# Shaping a minibinder against an ArnR1-like winged helix-turn-helix protein

An arginine near the start of one target helix is the most distinctive residue of this site, with acidic side chains of the starting binder gathered around it. The target is an ArnR1-like winged helix-turn-helix domain-containing protein from the TACK group, and the sequence may represent just one domain.

Target sequence: MRMGPFERKIGLGAGARRKNRTRIEIAASMLEIAKQGVRKTQLMYMGNLSFELLQKYLESLMKADLIELQQEGNQNVYRTTQKGLQFLRDYQDLQKHAAALASKKSMLEKFLSK

Starting binder, 82 residues: KKKKKKKKNEKRLEFIRRILDRLLKSANDDAREYARKIKRYDDVMMVFIENNDDDDDDDDDDEKDIKILFRFIRTLLFSMLQ

Backbone model:
């Protein structure tokens, strides 16, 4: 399969591997990028998102009050809210603890995952 | 197929929420604090699940998100056994 620049940019052929790039992981990336306030096109480019996916994730992030639209001069910027910052901390903490136990398979994992 | 997967995801979420509710009432302060993090994560995840269009591909994304939530809960439960 030939990998174009677009496919590489959205991670389809690289680290994504469909491994674990969930909607929440993409959302967390967008929140990291938007900490300083970014325009929609900047967020699309830096987040490796198609315009369709960008719009879908922005809608969900705004509905969850994790990102907000602010007017700066003549331009609108998206900025991560305090709730969004809290989500990032929580997600990173949860990810860290889960990763620490990942190499140590547990009986509980078998019991729960079927 | 897709109707079956959506129903399966709903049952999983219901089960997860029951476990989480009990963990939030744990006498262990560290376990309760960690459960609050999972609860906040779950609240956000639910917005994404509820904001899905009716596209069949979204059910697969829901399943992946739910599996991660299971992983967080398993991690907490395992830590409590230590």
């Amino acid at each position: 399969m030939r990998m174009g620049p677009f496919e590489r940019k959205i991670g389809l052929g690289a680290g994504a591997r469909r491994k674990n790039r969930t909607r929440i992981e993409i959302a967390a990336s967008m929140l990291e990028i938007a900490k300083q306030g970014v325009r929609k096109t900047q967020l699309m480019y830096m987040g490796n998102l198609s315009f369709e996916l960008l719009q879908k994730y922005l809608e969900s992030l705004m509905k969850a009050d994790l990102i907000e639209l602010q007017q700066e001069g003549n331009q609108n910027v998206y900025r991560t809210t305090q709730k969004g910052l809290q989500f990032l901390r929580d997600y990173q903490d949860l990810q860290k603890h889960a990763a620490a136990l990942a190499s140590k398979k547990s009986m509980l994992e078998k019991f729960l995952s079927k | 197929k897709k109707k079956k997967k959506k129903k399966k995801n709903e049952k999983r979420l219901e089960f997860i929420r029951r476990i989480l509710d009990r963990l939030l009432k744990s006498a262990n302060d560290d376990a309760r604090e960690y459960a609050r993090k999972i609860k906040r994560y779950d609240d956000v995840m639910m917005v994404f699940i509820e904001n899905n269009d009716d596209d069949d591909d979204d059910d697969d994304d829901d399943e992946k998100d739910i599996k991660i939530l299971f992983r967080f809960i398993r991690t907490l439960l395992f830590s409590m056994l230590q």

All structures and binding outcomes here come from computation, and none has been measured. The binder faces the target with its second and third helices. Each variant makes one replacement in the incumbent, the best binder so far, and is compared with it.

## 1. What happens when Arg40 becomes Glu?

Arg40 to Glu makes the design far less likely to bind, by the model. In the incumbent, this arginine on helix 2 forms a salt bridge with the target's Asp90. The variant cannot be placed reliably, but glutamate would bring like charges together, a plausible cause of the loss.

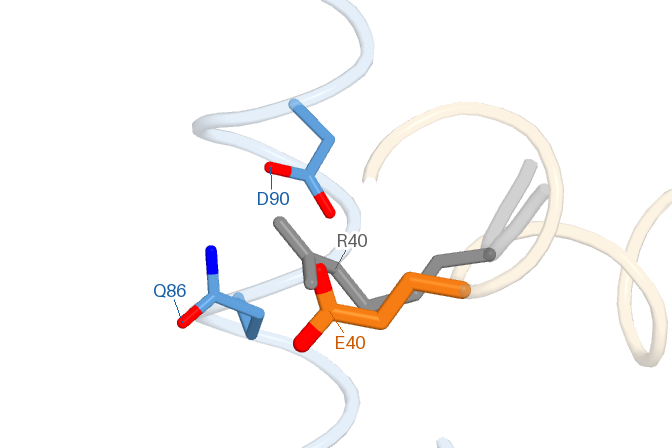
Arg40 to Glu, laid onto the earlier design's pose near the target's Gln86 and Asp90, with the old side chain gray, the new one orange and target residues blue. Dashes in these pictures mark polar contacts in a single prediction; only those that persist from model to model count as bonds in the text.

## 2. How does proline fare at position 45?

Met45 to Pro ranks far worse, and the model settles on no dependable complex. The methionine only grazes the target's Ile24, so little direct contact is at stake. More probably, proline, which cannot donate a backbone hydrogen bond, disrupts helix 2.

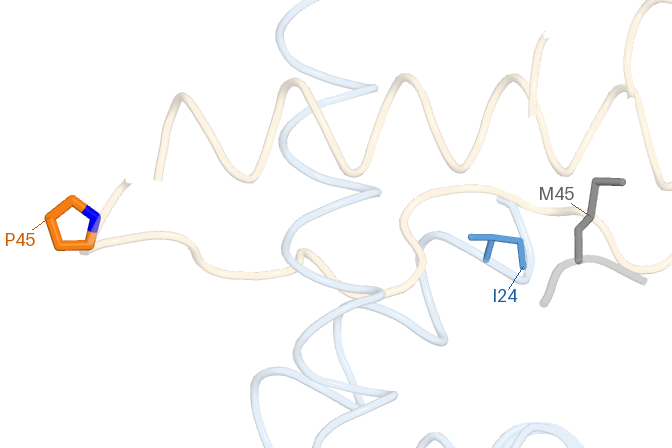
Met45 to Pro, laid onto the earlier design's pose beside the target's Ile24.

## 3. What does an acid do at position 51?

Asn51 to Asp is computed to be strongly unfavorable. Asparagine, at the end of helix 2, hydrogen-bonds to the target's Ser60, whereas the variant's binding geometry is uncertain. Aspartate has a similar shape but lacks the amide's hydrogen donor, and its charge may sit badly near the target's Glu59.

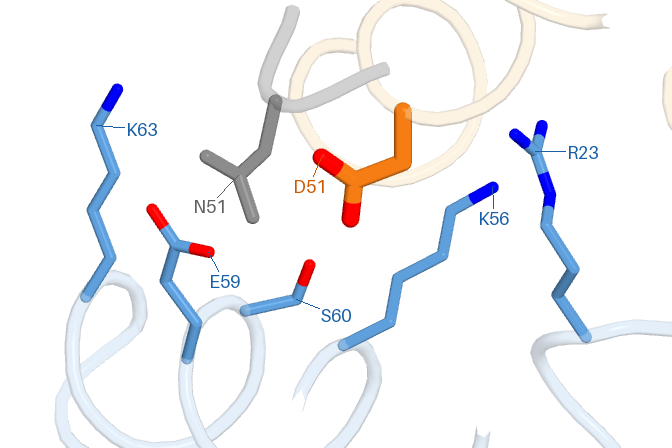
Asn51 to Asp, laid onto the earlier design's pose among the target's Arg23, Lys56, Glu59, Ser60 and Lys63.

## 4. What follows from a tyrosine at position 58?

Asp58 to Tyr scores below the incumbent. The aspartate on helix 3 pairs with the target's Lys56, while tyrosine merely brushes the target's Arg23. The binder's Asp55 takes over the salt bridge, but its Phe72 loses contact with the target's Tyr91. The substitute pairing apparently does not make up for these changes.

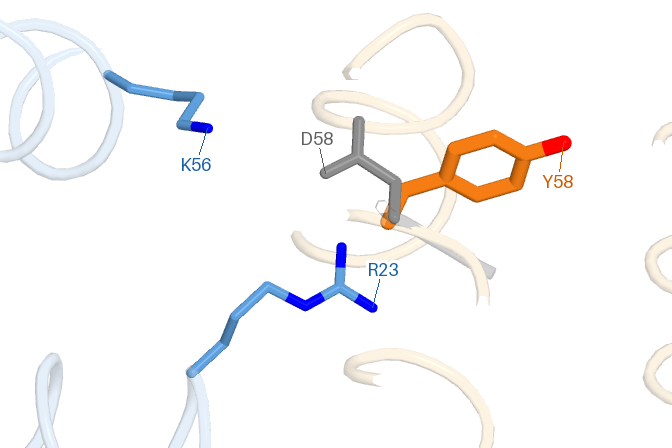
Asp58 to Tyr, with the target's Arg23 and Lys56.

## 5. How does tryptophan compare with Phe48?

Phe48 to Trp ranks far worse. Phenylalanine on helix 2 nestles among the target's Ile24, Ala27, Tyr57, Ser60 and Leu61. With tryptophan, no trustworthy arrangement emerges, suggesting that the double ring is hard to fit into this largely nonpolar pocket.

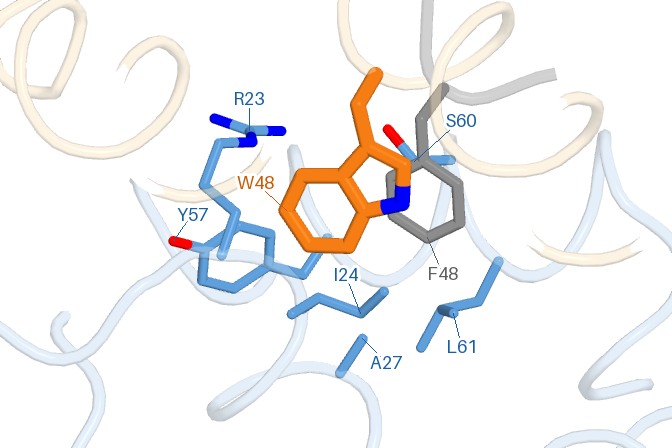
Phe48 to Trp, with the target's Arg23, Ile24, Ala27, Tyr57, Ser60 and Leu61.

## 6. What if Leu77 becomes isoleucine?

Leu77 to Ile leaves the design less likely to bind, by the model. Leucine on helix 3 lightly touches the target's Leu108 and Leu112; isoleucine keeps no consistent contact. The binder's Met45 and Asn52 gain contacts with the target's Ile24 and Lys56, respectively, while its Tyr41 loses the target's Leu94. These mixed shifts offer no clear explanation, though isoleucine's branch near the backbone may suit the helix less.

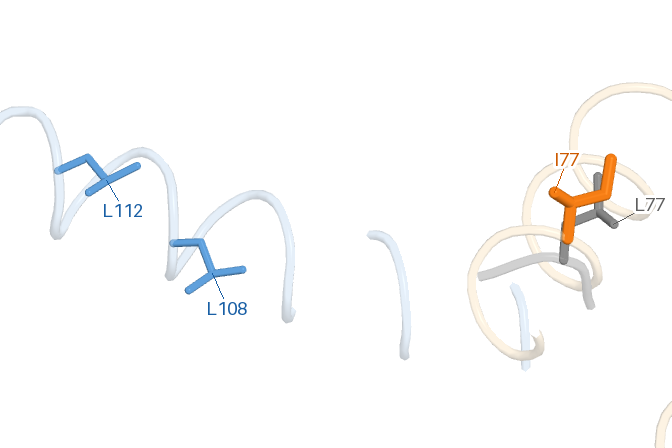
Leu77 to Ile, with the target's Leu108 and Leu112.

## 7. What comes of tryptophan at position 38?

Ile38 to Trp scores far below the incumbent. Isoleucine on helix 2 rests against the target's Leu94, a compact hydrophobic pairing. The variant yields no reliable complex, perhaps because the larger ring crowds either the target or the binder's own helices.

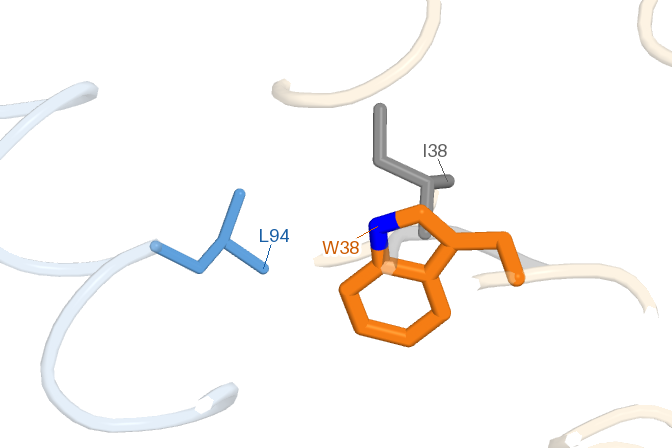
Ile38 to Trp, with the target's Leu94.

## 8. What difference does a hydroxyl make on Phe48?

Phe48 to Tyr is computed to be highly unfavorable, and its position on the target remains unresolved. The hydroxyl would have to enter the pocket that phenylalanine occupies beside the target's Ile24, Ala27 and Leu61. Taken with the tryptophan result, this suggests little tolerance for extra size or polarity.

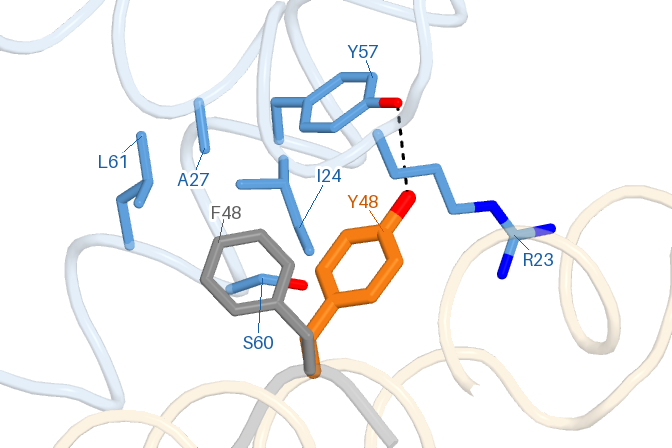
Phe48 to Tyr, with the target's Arg23, Ile24, Ala27, Tyr57, Ser60 and Leu61.

## 9. Does the length of the acid at position 65 matter?

Asp65 to Glu ranks far worse. Both acids form a salt bridge from helix 3 to the target's Arg23, and glutamate also leans against that arginine and Ile24. The binder's Phe48 gains contact with Arg23 too, but its Asn51 loses the hydrogen bond to the target's Ser60, and its Arg71 leaves the target's Ala98. The extra carbon may shift the binder's seating.

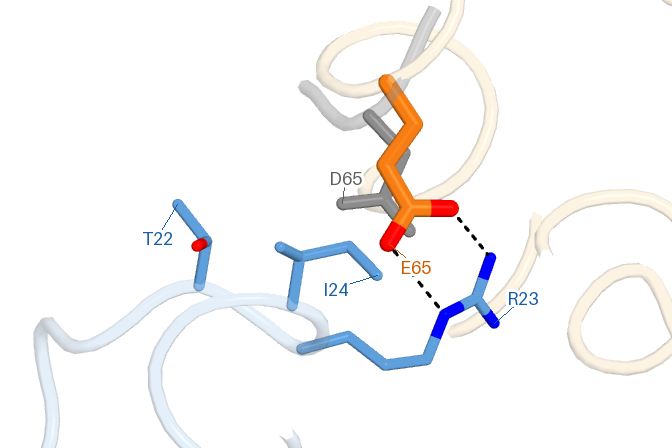
Asp65 to Glu, with the target's Thr22, Arg23 and Ile24.

## 10. What happens with glutamine at position 61?

Asp61 to Gln makes the design more likely to bind, by the model, and this variant becomes the incumbent. Aspartate on helix 3 lies against the target's Arg23. Glutamine keeps that contact and hydrogen-bonds to the arginine's backbone, while the binder's Phe48 also reaches Arg23. A longer, neutral amide may fit better here and ease repulsion within the binder's acidic stretch.

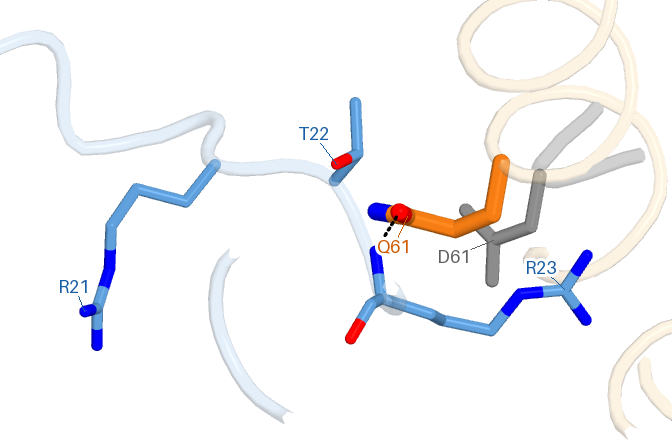
Asp61 to Gln, with the target's Arg21, Thr22 and Arg23.

## 11. How does tryptophan compare with Tyr41?

Tyr41 to Trp scores below the new incumbent. Tyrosine on helix 2 sits against the target's Ile24, Phe87 and Tyr91. Tryptophan keeps these and adds Leu94, and the binder's Lys37 gains a salt bridge to the target's Asp90. The contacts alone do not explain the decline; the bulkier ring may fit with some strain.

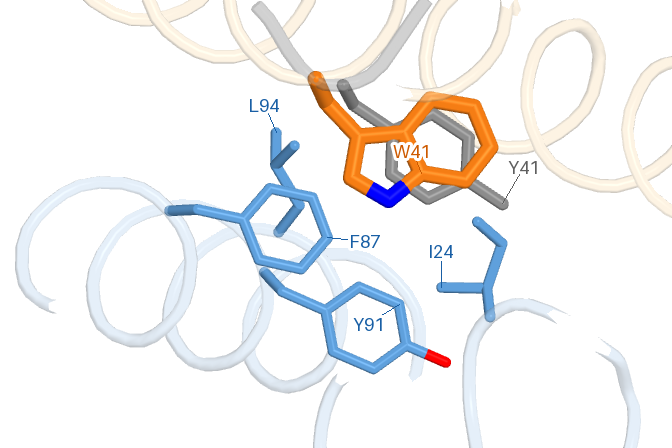
Tyr41 to Trp, with the target's Ile24, Phe87, Tyr91 and Leu94.

## 12. What does tyrosine do at position 78?

Phe78 to Tyr ranks about level with the incumbent, which stays. Either ring, late in helix 3, lies against the target's Leu101. The hydroxyl adds no partner and may simply face solvent.

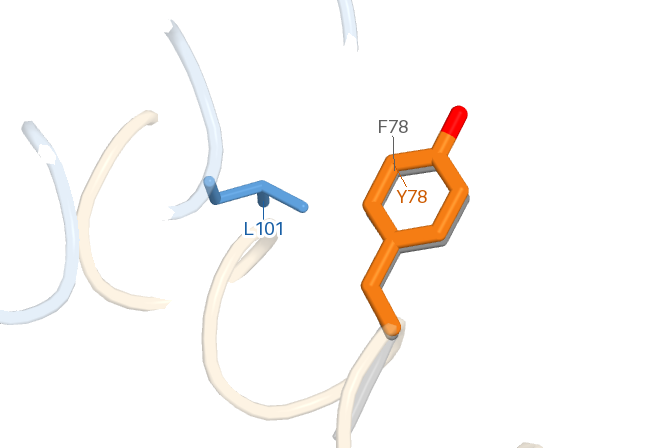
Phe78 to Tyr, with the target's Leu101.

## 13. What if Tyr41 loses its hydroxyl?

Tyr41 to Phe is computed to be roughly neutral and is not carried forward. Phenylalanine retains the target's Ile24, Phe87 and Tyr91 and, like tryptophan, adds Leu94. The hydroxyl appears dispensable, so ring size is the likelier difference between the two variants.

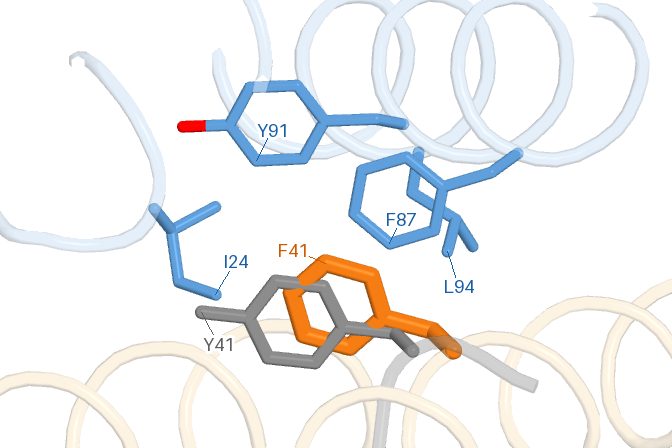
Tyr41 to Phe, with the target's Ile24, Phe87, Tyr91 and Leu94.

## 14. How does Trp48 fare alongside Gln61?

Phe48 to Trp, now made in the design carrying Gln61, ranks worse. This time the ring can be placed: it keeps the target's Arg23, Ala27, Tyr57, Ser60 and Leu61 but loses Ile24. The binder's Asn52 replaces Asn51 as the hydrogen-bond partner of Ser60, and its Val47 loses the target's Lys63. The larger ring seems to displace the end of helix 2.

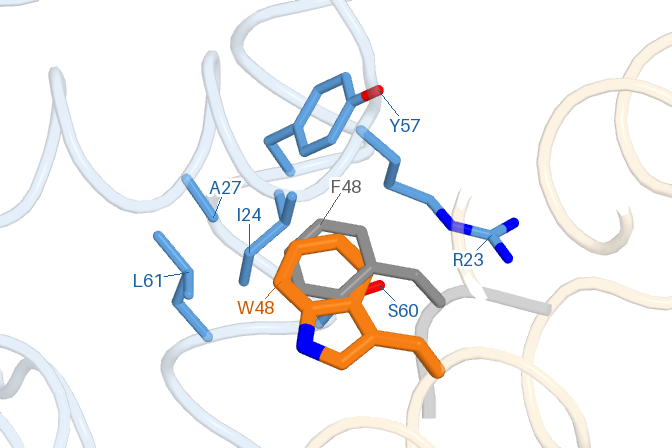
Phe48 to Trp, with the target's Arg23, Ile24, Ala27, Tyr57, Ser60 and Leu61.

## 15. What does a longer amide do at position 52?

Asn52 to Gln scores about the same, leaving the incumbent in place. In that design, this loop asparagine has no lasting target contact, whereas glutamine hydrogen-bonds to the target's Arg23. Such a bond may gain little over hydrogen bonding to water.

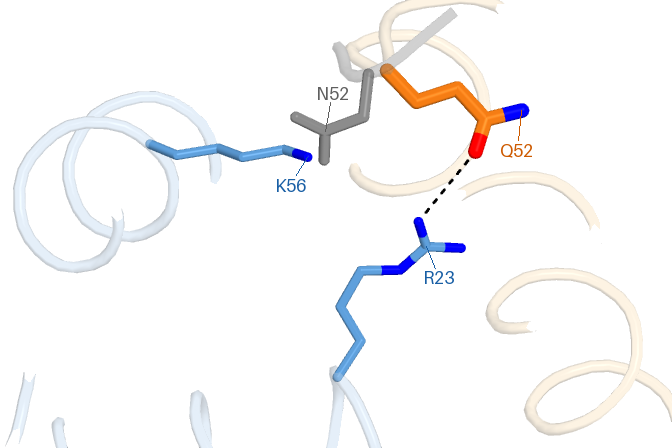
Asn52 to Gln, with the target's Arg23 and Lys56.

## 16. What follows when Ile68 becomes threonine?

Ile68 to Thr is computed to be favorable, and the variant becomes the incumbent. Both side chains on helix 3 only skim the target's Thr22, while the binder's Asn51 gains contact with the target's Glu59. That says little about the cause, though a smaller, polar residue may better suit the target's polar loop.

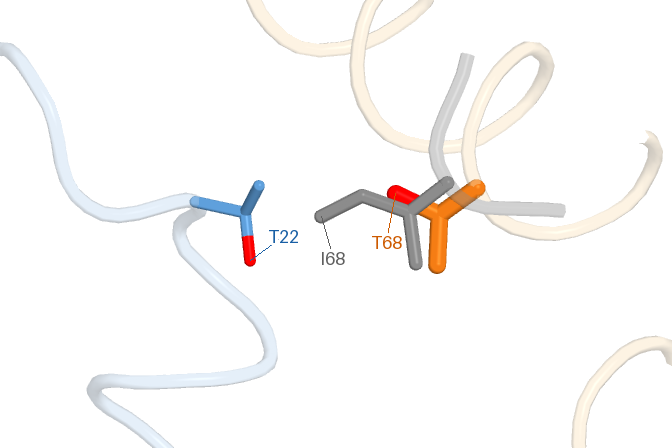
Ile68 to Thr, with the target's Thr22.

## 17. How does an aromatic ring fare at position 47?

Val47 to Phe makes the design much less likely to bind, by the model. Valine on helix 2 fits against the target's Ser60, Lys63 and Ala64; phenylalanine keeps only the last two. The binder's Asn51 loses the target's Glu59, although its Tyr41 gains the target's Leu94. The ring probably holds the helix away from a surface suited to something small.

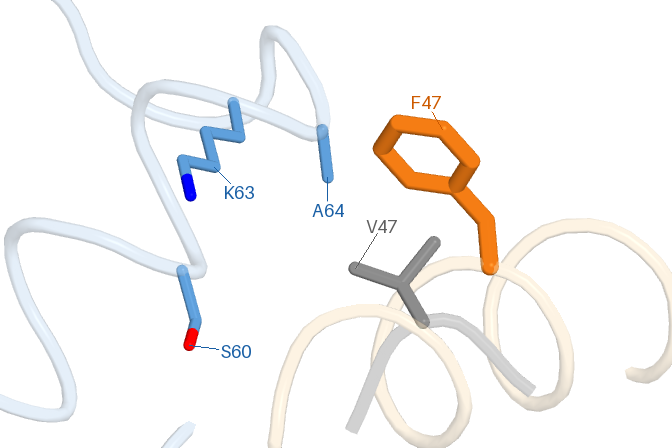
Val47 to Phe, with the target's Ser60, Lys63 and Ala64.

## 18. What does Tyr78 do alongside Thr68?

Phe78 to Tyr, made in the design carrying Thr68, again ranks about even and is not adopted. Both rings meet the target's Leu101, consistent with the hydroxyl contributing little.

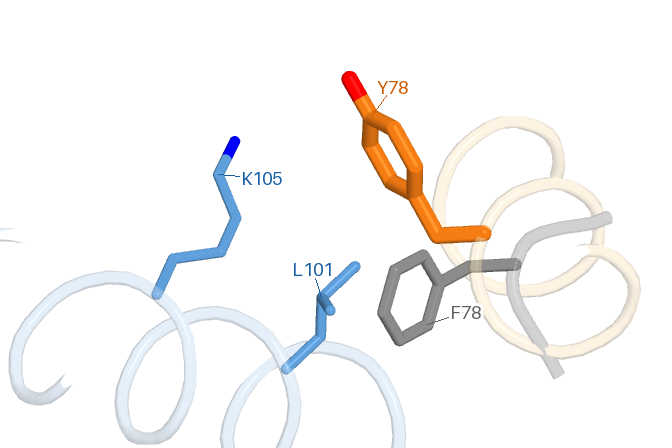
Phe78 to Tyr, with the target's Leu101 and Lys105.

## 19. What if Tyr34 becomes phenylalanine?

Tyr34 to Phe scores on a par with the incumbent, which is retained. Both rings on helix 2 contact the target's Leu94 and His97, so the ring itself seems to supply the interaction. The binder's Asn51 loses the target's Glu59 without evident cost.

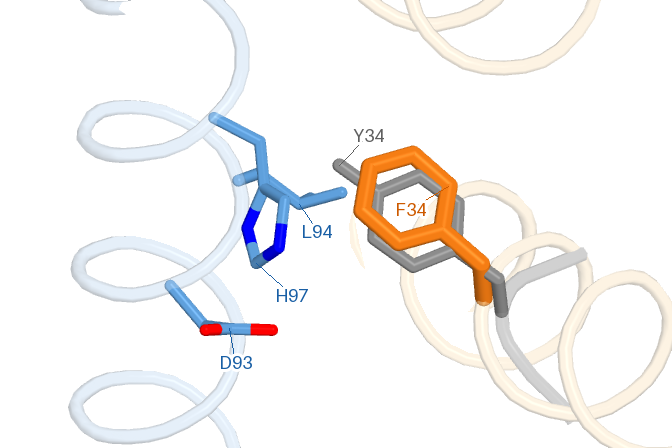
Tyr34 to Phe, with the target's Asp93, Leu94 and His97.

## What does this target want from a binder?

The best design carries Asp61 to Gln and Ile68 to Thr. It ranks far better than the start, and its interface is predicted with confidence.

Final binder: KKKKKKKKNEKRLEFIRRILDRLLKSANDDAREYARKIKRYDDVMMVFIENNDDDDDDDDQDEKDIKTLFRFIRTLLFSMLQ

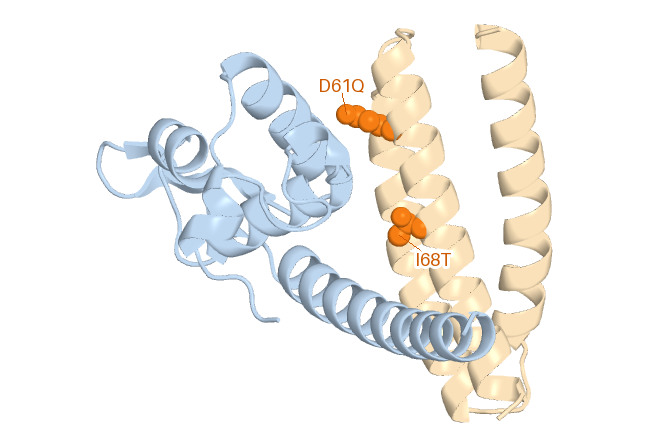
The final complex, with the target pale blue, the binder pale orange and side chains that differ from the start as orange spheres.

The predictions favor closely sized nonpolar residues along binder helix 2: phenylalanine at 48 in the pocket by the target's Ile24 and Leu61, a small valine at 47, isoleucine over tryptophan at 38, and either tyrosine or phenylalanine at 34 and 41. On helix 3, either ring serves at 78, and leucine is preferred to isoleucine at 77. The binder's Val44, Phe72 and Thr75 also line the interface but are untested.

Around the target's Arg23, the predictions favor short acids, with binder Asp65 and the untested Asp62 forming salt bridges, plus neutral Gln61 and polar Thr68 nearby. They also favor keeping binder Arg40 opposite the target's Asp90, Asp58 opposite Lys56, and Asn51 beside Ser60.

The modelled results argue against larger rings at binder positions 38, 41, 47 and 48, proline within helix 2, acids at 40 or 51, and a longer acid at 65. Added contacts alone are a poor guide, since several variants gain them and still rank no better.